# Mutational analysis of a nanobody against a VapC family toxin

The target was a VapC family toxin from a type II toxin-antitoxin system of Bacteroidota: MSGNKFLLDTNAVLYILNGDEVLAELLYEKRLYVSIITEMELLSYKNITVKEKQQIKNFLSAFVIINIDNVIKDQAIETKKNSYLKLPDSIIAATAIILDIPLVSSDKQFKTVTNLNFLLYEK

The starting binder was a nanobody (VHH): QVQLVESGGGLVQVGGSLRLSCVVSGSALNVISMGWYRQAPGKRREMVADIYLGLFIKYAGSVKGRFTISRDNAKKTSYLQMNNVKPEDTGVYYCRLFGADDYWGQGTQVTVSS

Here is the predicted structure of the unmutated complex.
């Protein structure tokens, strides 16, 4: 009996984009969220084409994309201060904390984040 | 604003074939997850086939090997090819579009007769 809402970090989204069936089955029928940081990271790689941008945008329509408001910003600052996370990951963790939904990631550094419901996905 | 319109339902004989279509219309649509559900009289609506997260397909066990879901993103259309139909396939078939939001069509009747 797990919840039906999950936030994914950027690498977890990339696993799905690359055809990870195990992760896709775990996420079947779940309501899925990402930080706007993940959208920014996926769309900003060097030499991305117009076609690739459209494919990524189409894919992300399956997700609720969460902007950074002042509440998430303040939480991200505290999360970064109290962990070893770099700023992008601190914003992703803060988003999950503020929304009170689990973060799905393969990055074990999230285990140390206070108040984060972390679901480790081992690829 | 988003509308899903099913078509292609009707009467089909046992062992026959039928193809259902679902056209998605509305403002800027990014169709990644689409599916087909059905409801027989007196039963709950059940999943028949889903294309989800852009790449993955799931079928109900009762239709696996007989039905095929597909889509044409340029036409914003999902298809359900129903082959070797059985009496238990009778019901109202609903198109579903899901992801960040969840949308349903009005349904199309499929009746399998002997």
């Amino acid at each position: 009996m797990s919840g039906n809402k999950f936030l994914l970090d950027t690498n977890a989204v990339l696993y799905i984009l690359n055809g990870d069936e195990v992760l896709a089955e775990l996420l079947y029928e779940k309501r899925l969220y990402v930080s706007i940081i993940t959208e920014m990271e996926l769309l900003s790689y060097k030499n991305i084409t117009v076609k690739e941008k459209q494919q990524i945008k189409n894919f992300l329509s399956a997700f609720v994309i969460i902007n950074i408001d002042n509440v998430i910003k303040d939480q991200a600052i505290e999360t970064k201060k109290n962990s070893y996370l770099k700023l992008p990951d601190s914003i992703i963790a803060a988003t999950a904390i503020i929304l009170d939904i689990p973060l799905v990631s393969s990055d074990k550094q999230f285990k140390t984040v206070t108040n984060l419901n972390f679901l480790l996905y081992e690829k | 604003q988003v509308q899903l319109v099913e078509s292609g339902g009707g009467l089909v004989q046992v062992g026959g074939s039928l193809r259902l279509s679902c056209v998605v219309s509305g403002s800027a649509l990014n169709v990644i997850s689409m599916g087909w559900y059905r409801q027989a009289p007196g039963k709950r609506r059940e999943m028949v086939a889903d294309i989800y997260l852009g790449l993955f397909i799931k079928y109900a066990g009762s239709v696996k090997g007989r039905f095929t879901i597909s889509r044409d993103n340029a036409k914003k259309t999902s298809y359900l090819q129903m082959n070797n139909v059985k009496p238990e396939d009778t019901g109202v078939y609903y198109c579903r579009l899901f992801g960040a939001d969840d949308y349903w069509g009005q349904g199309t009747q499929v009746t399998v007769s002997s």

Residues are numbered sequentially along each chain, without an antibody numbering scheme. The site combined nonpolar target residues, including Ile16, Ala24 and Phe59, with Tyr28 and the acidic Glu21, Glu25 and Glu29. The nanobody's CDR2 loop lay along target residues 16 to 32, CDR1 met the helix bearing Ser61 and Ala62, and CDR3 reached Glu29 and Arg31.

All structures and outcomes here reflect how a prediction model viewed the interface, and none was measured in a laboratory. Each variant carried one nanobody mutation and was compared with the parent, the best design up to that point.

## The CDR3 loop

Arg96, which formed a salt bridge with target Glu29, was mutated to Lys. The calculation disfavored the change. Lys96 found no lasting partner, and nanobody Asn30 lost contact with target Ser61. Positive charge alone was apparently insufficient, perhaps because lysine lacks arginine's reach and broad guanidinium group.

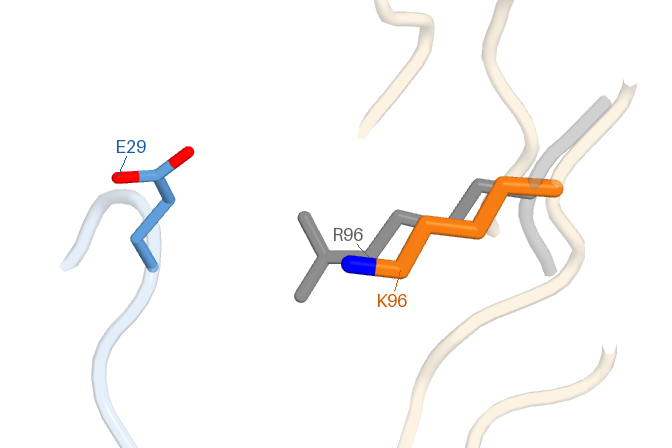
Arg96 to Lys, with the old side chain in gray, the new one in orange and target Glu29 in blue. Each close-up shows one of several predicted models, with close polar atoms joined by dashes; the discussion ignores those that don't recur across predictions.

The mutation Asp101 to Trp replaced a residue that only grazed target Arg31. It was predicted to be tolerated, with no gain, and was not kept. The indole made no persistent contact, suggesting that this position contributed little.

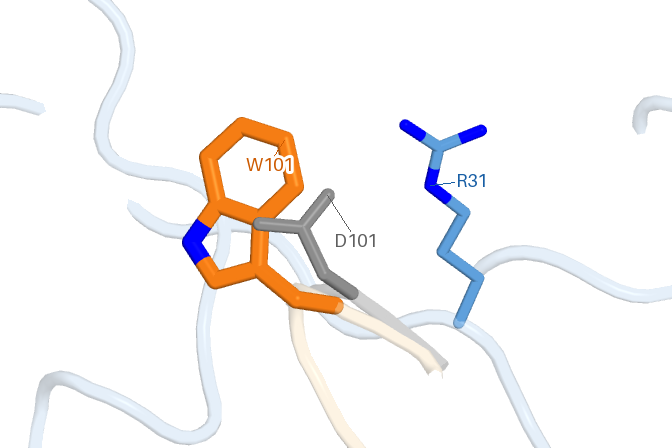
Asp101 to Trp beside target Arg31.

## The CDR2 contacts and the CDR3 salt bridge

Tyr52 rested against target Ala24 and Tyr28. Its mutation to Ala was predicted to be severely damaging, and the nanobody could no longer be placed reliably. A methyl group probably could not fill the space left by the ring.

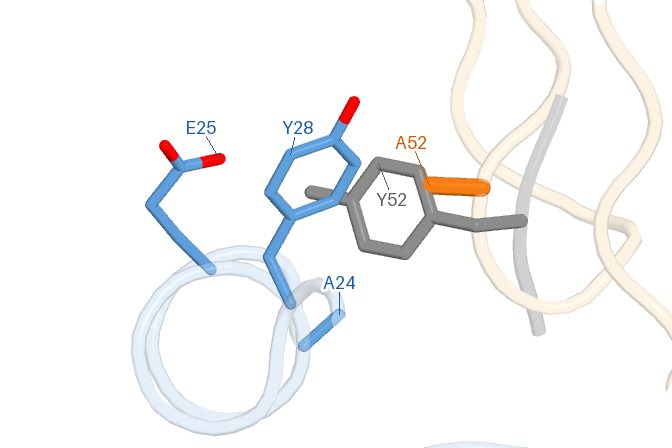
Tyr52 to Ala with target Ala24, Glu25 and Tyr28.

Phe56 to Ser replaced a ring that spread over target Ile16, Gly19, Asp20, Glu21 and Ala24. This variant was strongly disfavored and had no dependable binding geometry. Serine was presumably too small and polar to cover the surface.

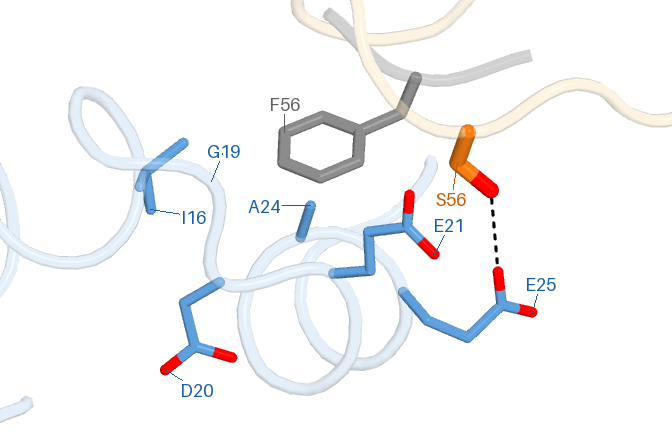
Phe56 to Ser with target Ile16, Gly19, Asp20, Glu21 and Ala24.

Leu53, nestled among target Ile16, Ala24 and Leu32, was changed to Glu. The predicted damage was large, and the modelled complex became uncertain. The likely cause was the cost of burying a carboxylate among hydrocarbon side chains.

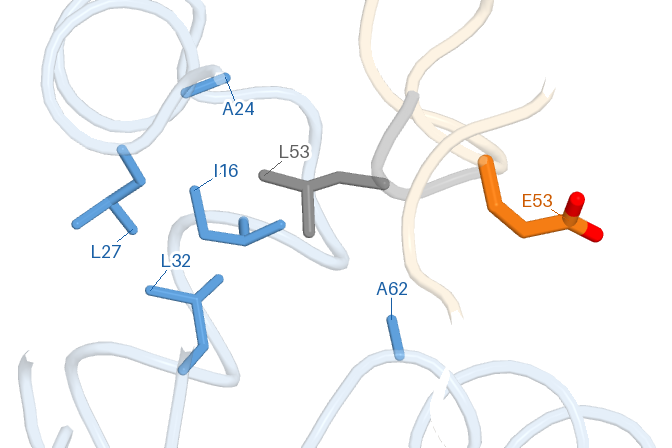
Leu53 to Glu, laid onto the parent's pose, with target Ile16, Ala24 and Leu32.

Arg96 to Leu put a neutral side chain in place of the partner of target Glu29. The calculation strongly disfavored it and gave no trustworthy placement. Leucine fared worse than lysine had, suggesting that both charge and shape mattered in this parent.

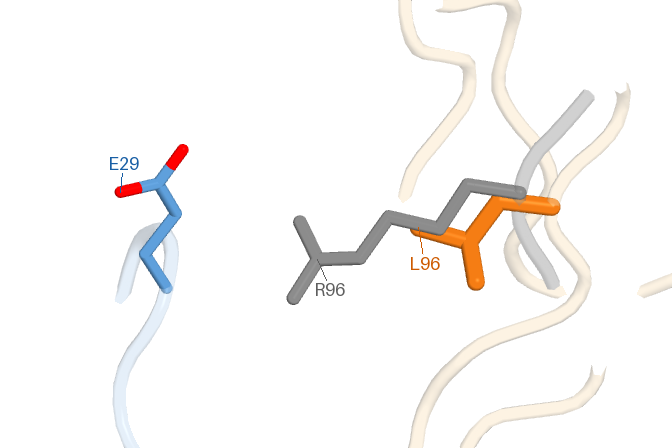
Arg96 to Leu beside target Glu29.

Leu53 to Val shortened the side chain that met target Ile16, Ala24 and Leu32. This was predicted to be damaging, though less so than glutamate, and the nanobody's position was again uncertain. Valine preserved nonpolar character but probably could not reach as far into the patch.

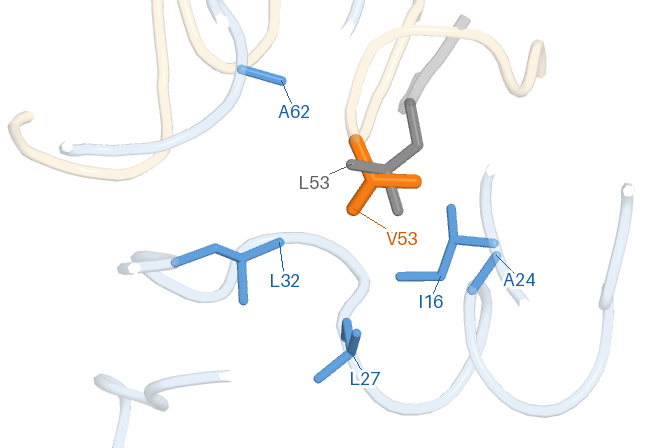
Leu53 to Val with target Ile16, Ala24 and Leu32.

## CDR1 and position 56 of CDR2

Asn30, which lay against target Ser61, was mutated to His. The variant was predicted to be tolerated but no better, so Asn30 stayed. His30 made a hydrogen bond to target Asn58 and a backbone hydrogen bond with Ser61. Such bonds may only repay the cost of displacing water.

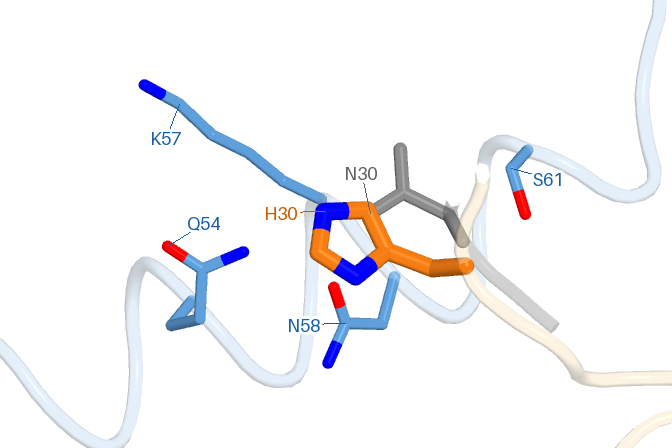
Asn30 to His near target Asn58 and Ser61.

Phe56 to Leu substituted an aliphatic side chain for the ring covering target Ile16, Gly19, Asp20, Glu21 and Ala24. The calculation strongly favored this variant, which became the parent. Leu56 settled against target Glu21, Ala24 and Glu25. Nanobody Tyr52 left target Ala24 to contact Leu27 and hydrogen bond to its backbone, while nanobody Leu53 gained target Phe59 and nanobody Asn30 lost its packing with Ser61. The smaller hydrophobic group may have let the whole loop seat better.

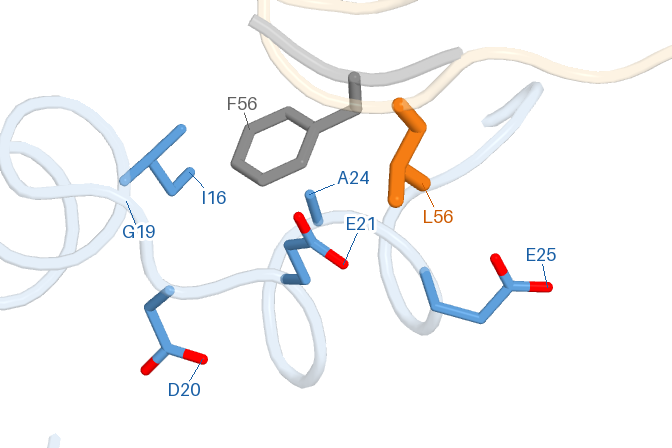
Phe56 to Leu with target Ile16, Glu21, Ala24 and Glu25.

Leu56, now against target Glu21, Ala24 and Glu25, was changed to Asp. The mutation was predicted to be highly damaging and left no credible model of the complex. Repulsion from the glutamates and loss of nonpolar contact were plausible causes.

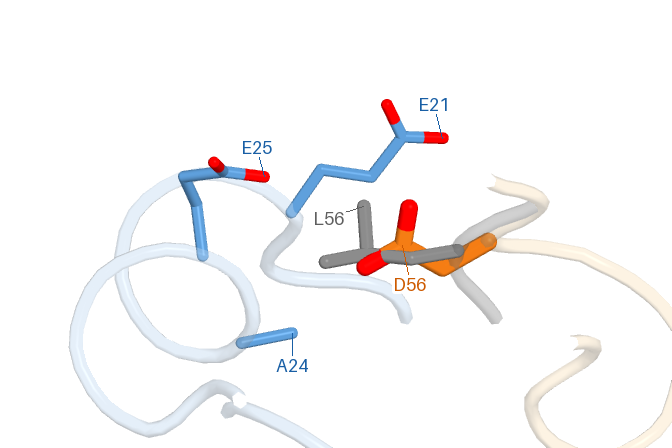
Leu56 to Asp, laid onto the parent's pose, with target Glu21, Ala24 and Glu25.

Leu56 to Pro altered the same contact with target Glu21, Ala24 and Glu25. It was heavily disfavored, and no reliable arrangement emerged. Although nonpolar, proline is short and restricts the backbone, so it may have distorted the loop.

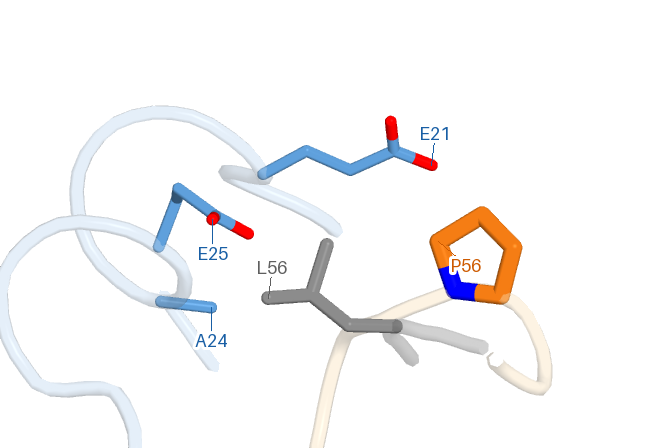
Leu56 to Pro with target Glu21, Ala24 and Glu25.

In CDR1, Leu29 lightly brushed target Gln54, Lys57, Asn58 and Ser61. Its mutation to His was neutral in the calculation and was not carried forward. His29 only skimmed Ser61, and nanobody Ala100 lost a backbone hydrogen bond to that residue. Position 29 was probably too loosely engaged in this parent for the exchange to matter.

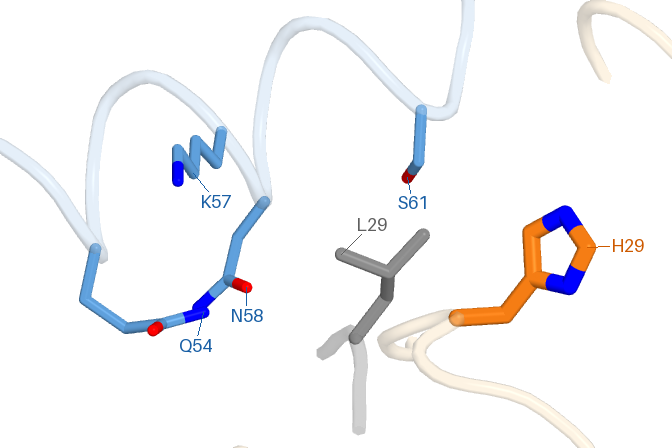
Leu29 to His near target Gln54, Lys57, Asn58 and Ser61.

## CDR2 around target Ala24 and Tyr28

Lys58, which formed a salt bridge with target Glu25 and leaned on Tyr28, was mutated to Tyr. The change was predicted to be highly advantageous, and this variant became the parent. Tyr58 kept the Tyr28 contact without the salt bridge. In CDR1, Leu29 gained contact with target Lys57, Val31 met target Ser61, and Ile32 made a backbone hydrogen bond with Ser61. Nanobody Asp50 was no longer close to the like-charged target Glu29, while nanobody Leu53 lost target Leu32. The benefit may therefore have come from a shift across the whole interface.

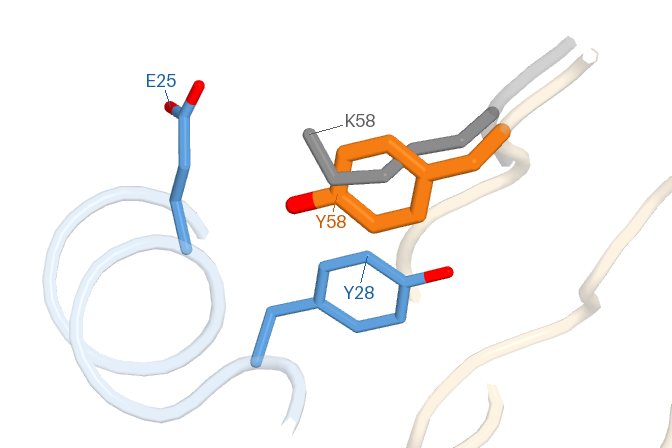
Lys58 to Tyr with target Glu25 and Tyr28.

Leu56 to Phe returned the starting residue to the position touching target Glu21, Ala24 and Glu25. The calculation strongly disfavored the reversion. The ring recovered its original contacts, but CDR1 lost its packing against target Lys57 and Ser61 and a backbone hydrogen bond from Asn30 to target Asn58. Phenylalanine's broader local contact apparently came at the expense of fit elsewhere.

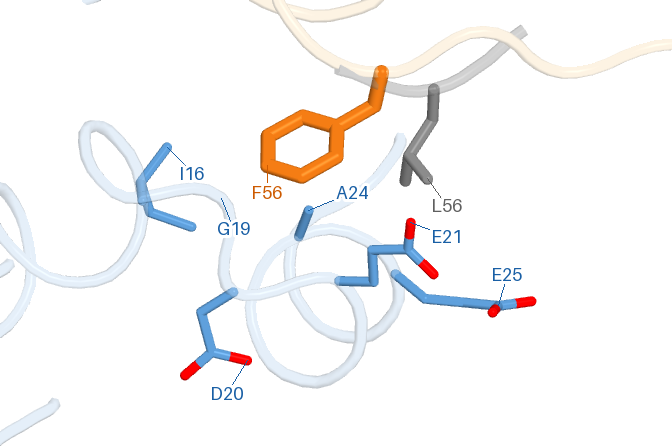
Leu56 to Phe with target Ile16, Glu21, Ala24 and Glu25.

Tyr52 lay against target Leu27 and Tyr28 and hydrogen bonded to the Leu27 backbone. Mutating it to Phe was predicted to be very damaging. The ring kept both neighbors and added target Ala24, but the hydrogen bond disappeared, and nanobody Ala100 lost contact with target Phe63. The hydroxyl thus seemed to provide an anchor that packing could not replace.

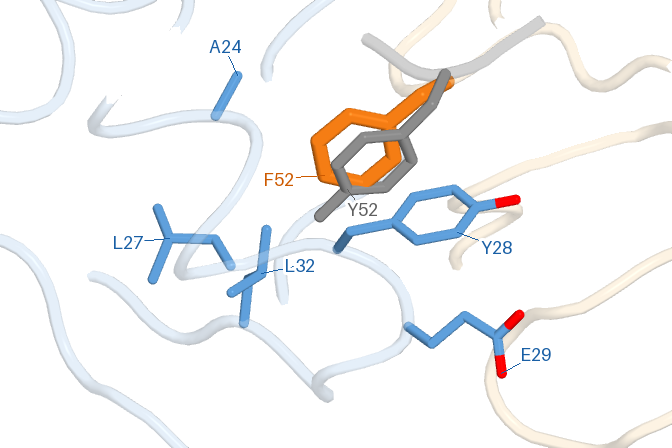
Tyr52 to Phe with target Ala24, Leu27 and Tyr28.

Tyr58 to Arg exchanged the ring beside target Tyr28 for a long, positive side chain. The variant was strongly disfavored. Arg58 still touched Tyr28, and new contacts included a restored salt bridge between nanobody Arg96 and target Glu29. However, CDR1 lost the same interactions as in the Phe56 reversion, suggesting a less favorable seating of the nanobody.

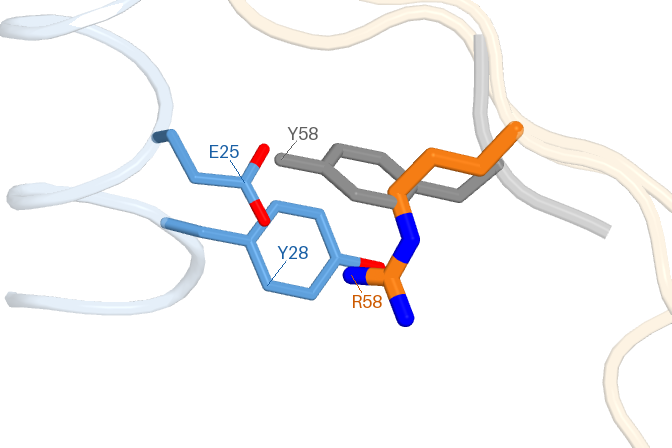
Tyr58 to Arg with target Glu25 and Tyr28.

Tyr52 to Leu placed an aliphatic group where the phenol had engaged target Leu27 and Tyr28. Severe damage was predicted, with no well-defined complex. As with alanine and phenylalanine, hydrophobicity alone appeared inadequate here.

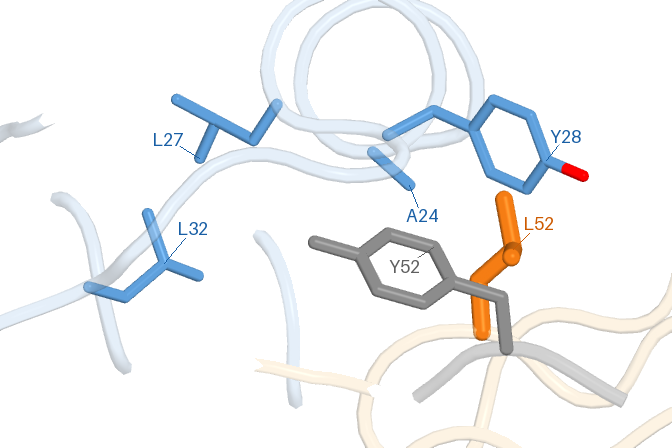
Tyr52 to Leu with target Ala24, Leu27 and Tyr28.

Tyr58 to Phe removed the hydroxyl from the ring resting on target Tyr28. The calculation heavily disfavored it and could not position the nanobody with confidence. This implied a role for the hydroxyl, but Tyr58 had shown no hydrogen bond to the target, so the contacts did not explain the result.

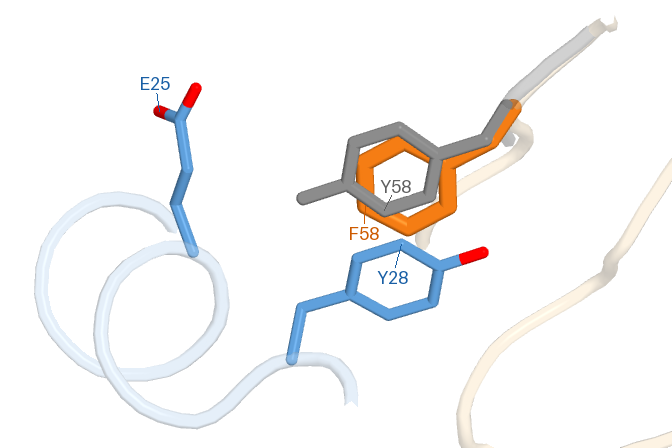
Tyr58 to Phe, laid onto the parent's pose, with target Glu25 and Tyr28.

Asp50, which touched target Tyr28 and hydrogen bonded to it, was mutated to Ile. This was predicted to be highly damaging. Ile50 scarcely reached Tyr28, and CDR1 lost interactions with target Lys57, Asn58 and Ser61. The carboxylate's hydrogen bond probably helped hold the nanobody in register.

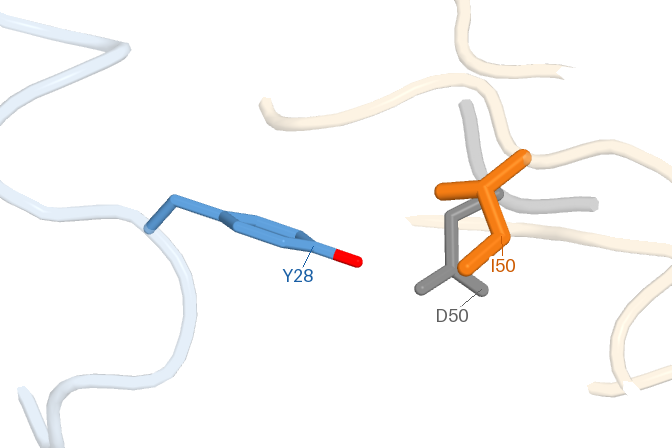
Asp50 to Ile beside target Tyr28.

## The interface as a whole

The best design combined Phe56 to Leu with Lys58 to Tyr: QVQLVESGGGLVQVGGSLRLSCVVSGSALNVISMGWYRQAPGKRREMVADIYLGLLIYYAGSVKGRFTISRDNAKKTSYLQMNNVKPEDTGVYYCRLFGADDYWGQGTQVTVSS

The calculation strongly favored it over the starting nanobody and modelled its interface with confidence.

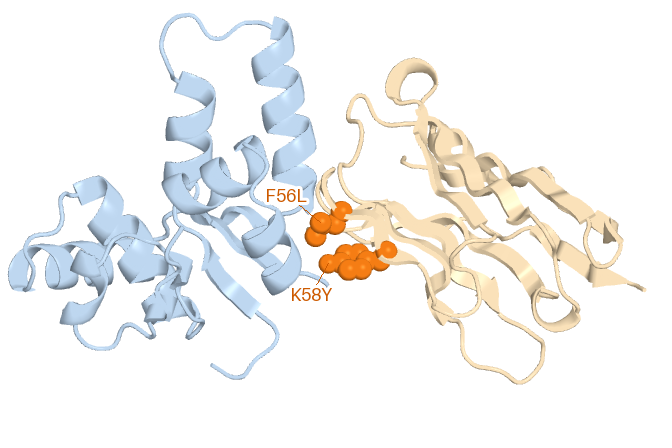
The final complex, with the target in pale blue, the nanobody in pale orange and its Leu56 and Tyr58 side chains as orange spheres.

Against this target, the predictions favored an interface carried mainly by CDR2. Around target Leu27 and Tyr28, they preferred side chains that combine packing with a polar group: Asp at 50 and Tyr at both 52 and 58, with the hydroxyls intact. Around target Ile16 and Ala24, they preferred medium-sized aliphatic side chains, Leu at both 53 and 56. CDR1 contacts with target Lys57, Asn58 and Ser61 accompanied the best fit, although His at 29 or 30, like Trp at 101, made little difference in earlier parents. Arg was preferred at 96 in the starting design, even though its salt bridge was absent from the final model.

The predictions argued against acidic residues at 53 or 56, a shorter side chain at 53, and a small, rigid or aromatic one at 56. They also disfavored a positive charge at 58, despite the nearby target Glu25, and purely nonpolar replacements at 50, 52 or 58.